# Fitting a minibinder to an ATP cone domain

A methionine, flanked by phenylalanines and ringed by charged side chains, lies at the heart of a largely helical site on an ATP cone domain-containing protein from an unclassified Clostridium. A 94-residue minibinder lays two helices across it.

Target sequence, possibly one domain of the protein: MVIIKKDGRLENFNIDKLITSIKNTFSDCNELLNQSDINYIRNTFNSKLTNFIRRNPDRQISSLEIKMFLFESLRECGFNDIAKKYILF

Starting binder: EEEITEEEREARRRLIERMEDKMVEVFEAAFRLRRRVQSTRNAAAEERLERILRKIERILEKFARAVKNRSAPRSALRRVLREIEELKEEIRRQ

All structures and binding outcomes here are computed predictions, with no assay behind them. Each candidate edits the current lead, initially the starting binder, and is compared with it.

## The rim and the second helix

What happens with aspartate in place of the binder's Glu28 and histidine in place of Phe63? Predicted affinity is about the same, so the current lead stays. Aspartate keeps the salt bridge to target Arg75, and histidine still rests on target Leu88.

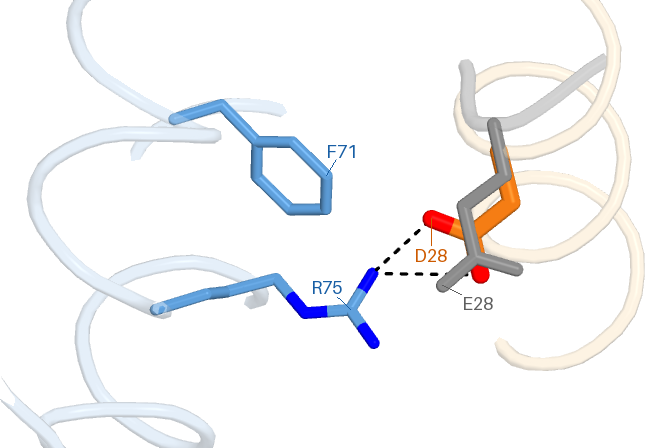
Aspartate in place of Glu28 near target Phe71 and Arg75, with the old side chain gray, the new one orange and target residues blue. In every panel, a dashed line is a polar contact in that particular model; the text goes by what most predictions agree on, which may be fewer bonds.

What about glutamate in place of the binder's Ile56? The modelled interface deteriorates, and the edit is dropped. Isoleucine packs against target Leu64, whereas the glutamate candidate cannot be placed reliably on the target. Burying a charge there is probably costly.

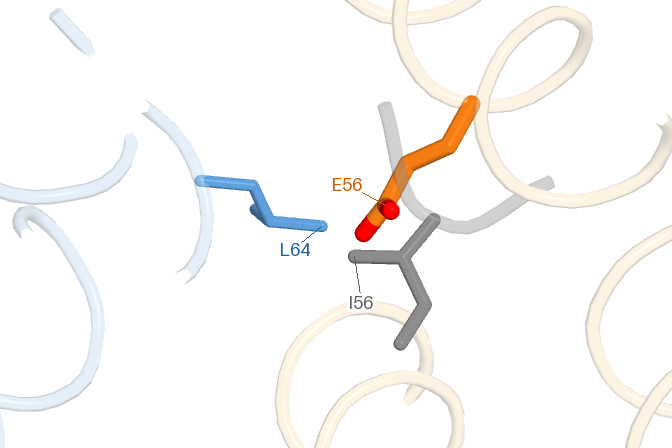
Glutamate in place of Ile56, with target Leu64.

How does tryptophan fare in place of Glu61? The modelled interface is essentially unchanged, and the current lead stands. The salt bridge to target Lys6 disappears and the ring finds no lasting partner, suggesting that this ion pair is dispensable.

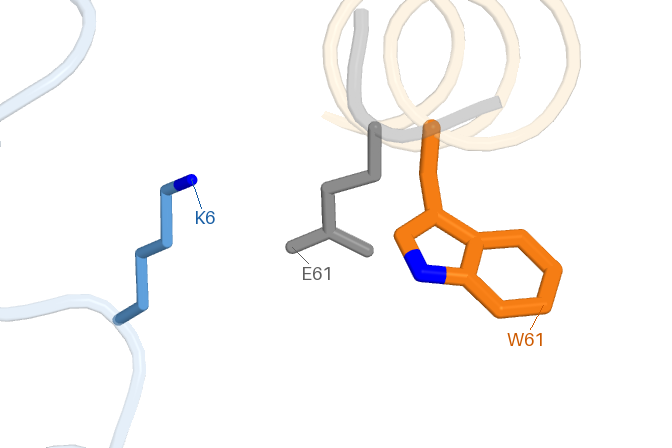
Tryptophan in place of Glu61, with target Lys6.

And methionine in place of Leu53? Predicted affinity holds level, and leucine stays. Methionine gives up target Glu65 but still covers target Leu64 and Met68, so either hydrophobic side chain seems to serve.

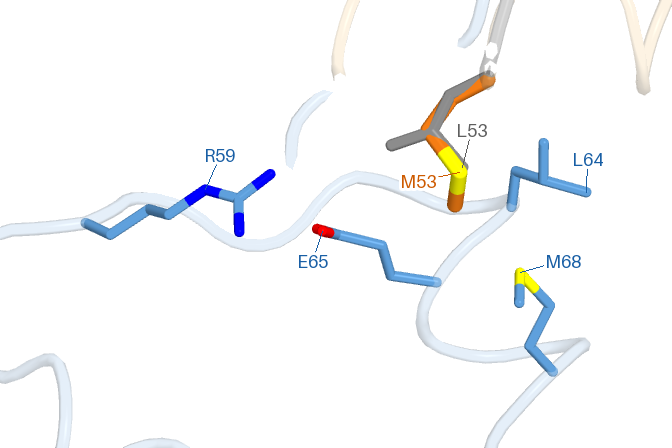
Methionine in place of Leu53, with target Arg59, Leu64, Glu65 and Met68.

Does glutamine in place of Glu46 make a difference? Predicted affinity hardly moves, and the edit is left behind. Glutamate only grazes target Arg59, and glutamine makes no consistent contact, so there seems little to lose.

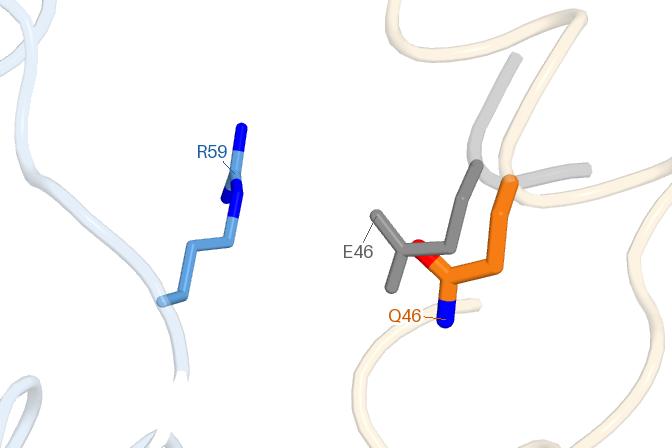
Glutamine in place of Glu46, with target Arg59.

## The aromatic contacts and their neighbours

What follows from tyrosine in place of Phe31 together with tryptophan in place of Glu46? The modelled interface improves, and this candidate becomes the current lead. Tyrosine keeps the packing on target Met68, Phe69 and Glu72 while adding a hydrogen bond to target Lys48. Tryptophan lies against target Phe52, Asn56 and Arg59, offering a broad surface where glutamate offered almost none. Either edit, or both, could be responsible.

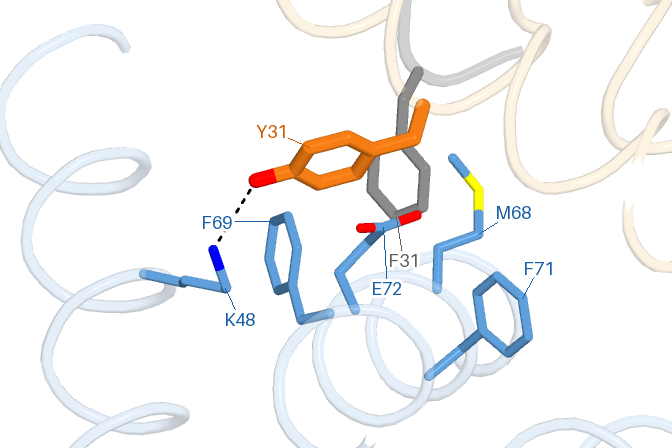
Tyrosine in place of Phe31, with target Lys48, Met68, Phe69, Phe71 and Glu72.

Now, what of isoleucine in place of Phe27 and alanine in place of Glu50? Predicted affinity is much as before, and neither is adopted. Phenylalanine spans target Leu64, Lys67, Met68, Phe71 and Ile87, while isoleucine reaches only the last two. Alanine forfeits a salt bridge to target Arg59. New packing elsewhere, including binder Leu60 on target Leu88, may compensate.

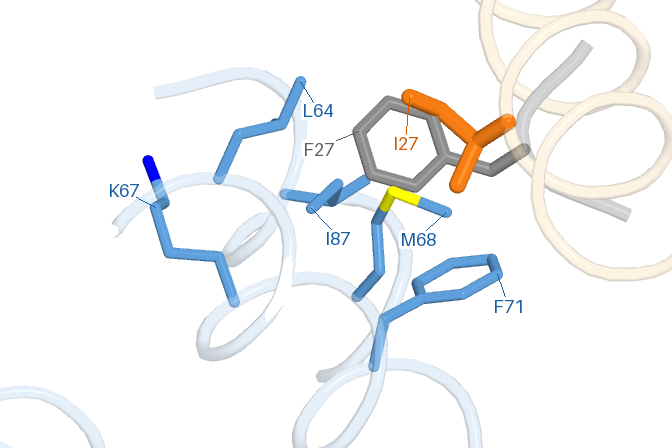
Isoleucine in place of Phe27, with target Leu64, Lys67, Met68, Phe71 and Ile87.

Where do phenylalanine in place of Glu57 and valine in place of Phe63 take us? Predicted affinity is lower, so both are discarded. The positions still touch target Leu64 and Leu88, respectively, but binder Leu53 loses target Met68. The second helix may sit less snugly, though neither edit can be singled out.

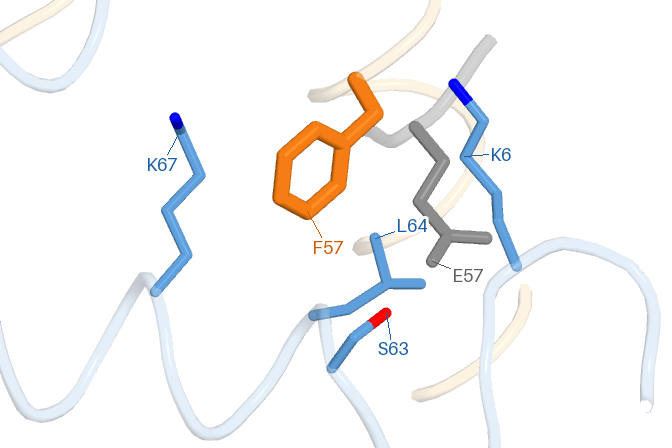
Phenylalanine in place of Glu57, with target Lys6, Ser63, Leu64 and Lys67.

What does one added hydroxyl do, with tyrosine in place of Phe27? The modelled interface deteriorates sharply, and phenylalanine stays. Tyrosine hydrogen-bonds to the backbone of target Ile87 but loses target Lys67 and Phe71. Since the isoleucine candidate also sheds contacts without harm, the likelier problem is fitting a longer, polar-tipped ring into this hydrophobic spot.

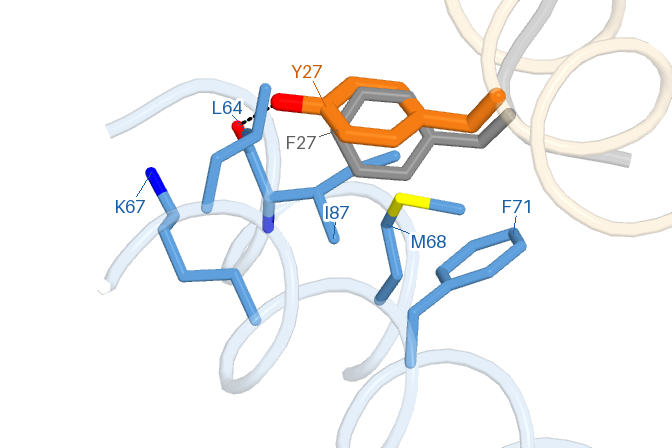
Tyrosine in place of Phe27, with target Leu64, Lys67, Met68, Phe71 and Ile87.

How about phenylalanine in place of Leu60? Predicted affinity falls, and the edit is set aside. Leucine brushes target Leu64, Lys67 and Ile87, while the ring brushes only Ile87. Binder Leu53 also loses target Met68, and binder Phe63 loses target Leu88, as though the bulk displaces its neighbours.

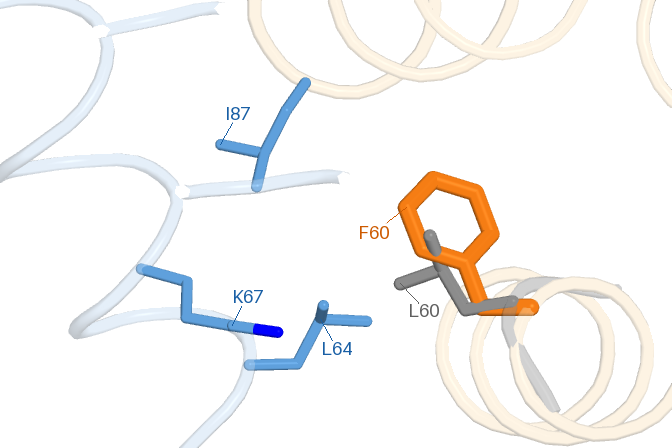
Phenylalanine in place of Leu60, with target Leu64, Lys67 and Ile87.

## The first helix along the central methionine

What comes of leucine in place of Arg34? Predicted affinity is higher, making this the current lead. Arginine packs on target Phe52, Met68 and Phe69 without forming a salt bridge, and leucine keeps the last two. With no contact gained, the benefit plausibly comes from taking a charge off a hydrophobic patch.

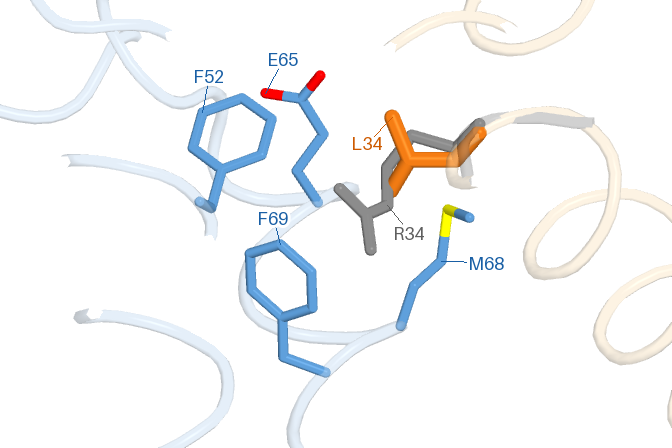
Leucine in place of Arg34, with target Phe52, Glu65, Met68 and Phe69.

Suppose phenylalanine returns in place of Tyr31? The modelled interface deteriorates, so tyrosine is retained. Phenylalanine keeps target Phe69 and Glu72 and picks up Met68, but cannot hydrogen-bond to target Lys48. This single edit suggests that the hydroxyl is useful here, where hydrophobic surface meets charged rim.

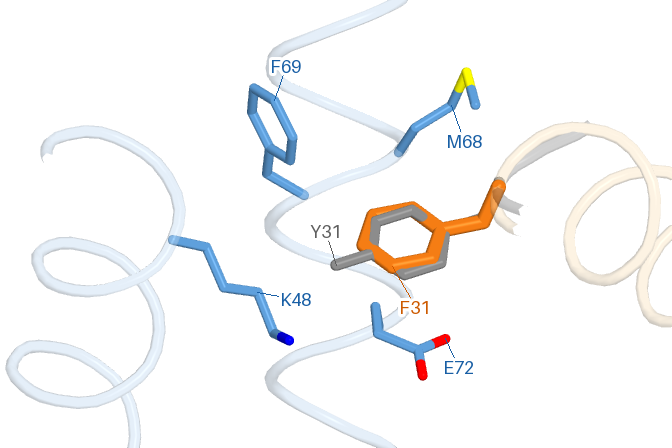
Phenylalanine in place of Tyr31, with target Lys48, Met68, Phe69 and Glu72.

What if aspartate in place of Glu28 is paired with phenylalanine in place of Leu60? Predicted affinity is lower, and neither edit survives. Aspartate keeps the salt bridge to target Arg75 but loses packing on it and on Phe71, and sits near the like charge of target Glu72. Phenylalanine now packs on target Ile87, yet its earlier showing alone suggests that it contributes to the decline.

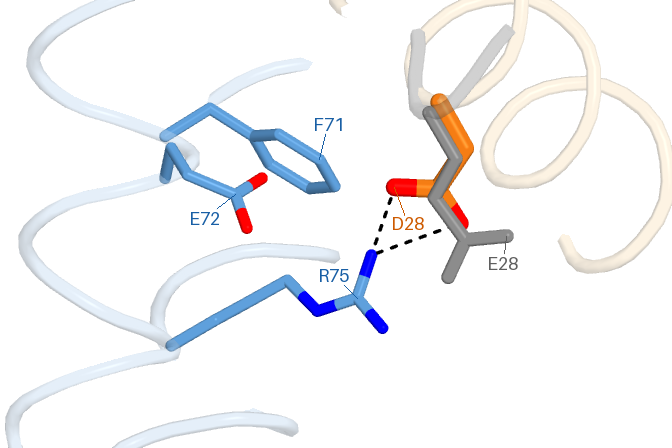
Aspartate in place of Glu28, with target Phe71, Glu72 and Arg75.

What is the effect of phenylalanine in place of Ala30? Predicted affinity is far lower, and alanine remains. Both touch target Met68, but with the ring present, binder Phe27 loses target Leu64 and Lys67, and binder Leu34 loses Met68. The ring probably wedges the surfaces apart.

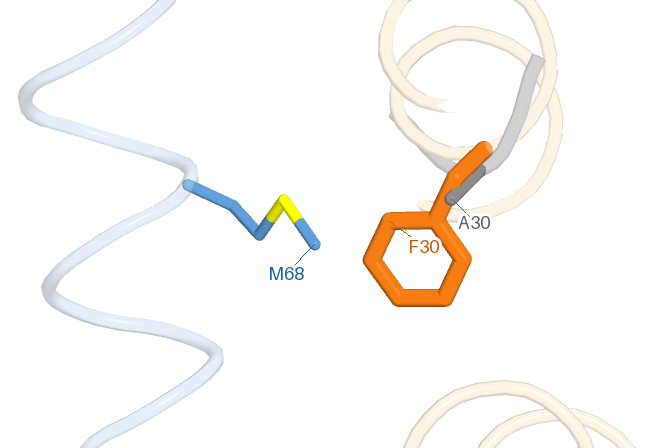
Phenylalanine in place of Ala30, with target Met68.

## Beside the target's loops

What happens with glycine in place of Gln38? The modelled interface improves, and this candidate takes over as the current lead. Packing on target Phe52 gives way to a backbone hydrogen bond with target Asn56, perhaps because losing the side chain allows a closer approach. Binder Tyr31 regains target Met68, and binder Leu34 reaches target Glu65. The gain comes even though Tyr31 loses its hydrogen bond, binder Trp46 leaves target Asn56, and binder Glu50 nears the like charge of target Glu65.

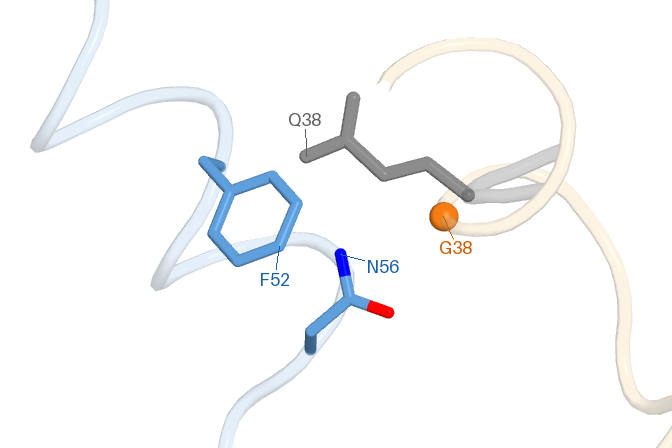
Glycine in place of Gln38, with target Phe52 and Asn56.

And asparagine in place of Glu57, with aspartate in place of Glu61? Predicted affinity stays about level, so the current lead holds. Asparagine keeps target Leu64 and also touches target Lys6, while aspartate preserves the salt bridge to that lysine.

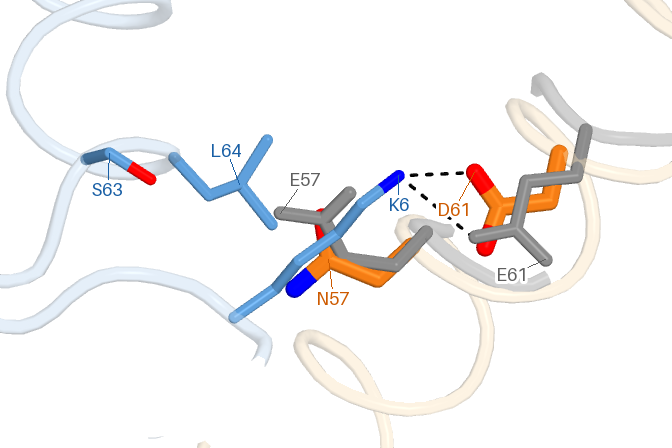
Asparagine in place of Glu57 and aspartate in place of Glu61, with target Lys6, Ser63 and Leu64.

## The whole interface

The best design carries Tyr31, Leu34, Gly38 and Trp46. Its predicted affinity is far higher than the starting binder's, and its interface is modelled with confidence.

Final binder: EEEITEEEREARRRLIERMEDKMVEVFEAAYRLLRRVGSTRNAAAWERLERILRKIERILEKFARAVKNRSAPRSALRRVLREIEELKEEIRRQ

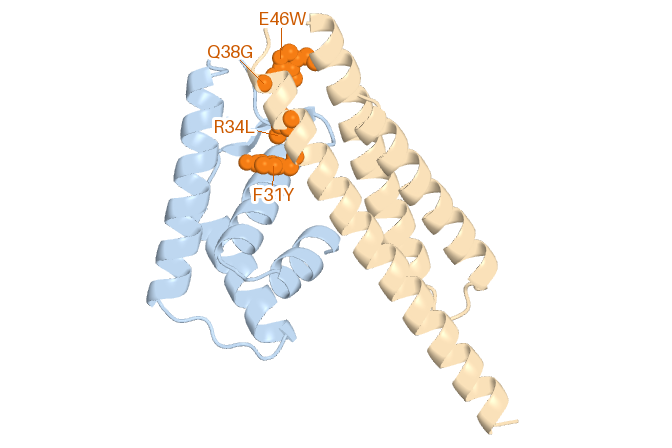
The final complex, with the target pale blue, the binder pale orange and side chains that differ from the start as orange spheres.

What does this target want? The predictions favor hydrophobic cover over its Leu64, Met68, Phe69, Phe71 and Ile87, supplied by binder Phe27, Leu34, Leu53 and Ile56, with Tyr31 offering a ring and a hydroxyl at the edge. They favor a small residue at binder position 30, leucine over phenylalanine at 60, and glycine at 38. Binder Trp46 covers target Phe52 and Arg59, although its contribution is never tested alone.

Around the rim, binder Asp21, Glu28, Glu50 and Glu61 pair with target Lys84, Arg75, Arg59 and Lys6, respectively, though the last two pairs appear expendable. The predictions argue against charge at binder positions 34 and 56, tyrosine at 27, and bulky rings at 30 or 60.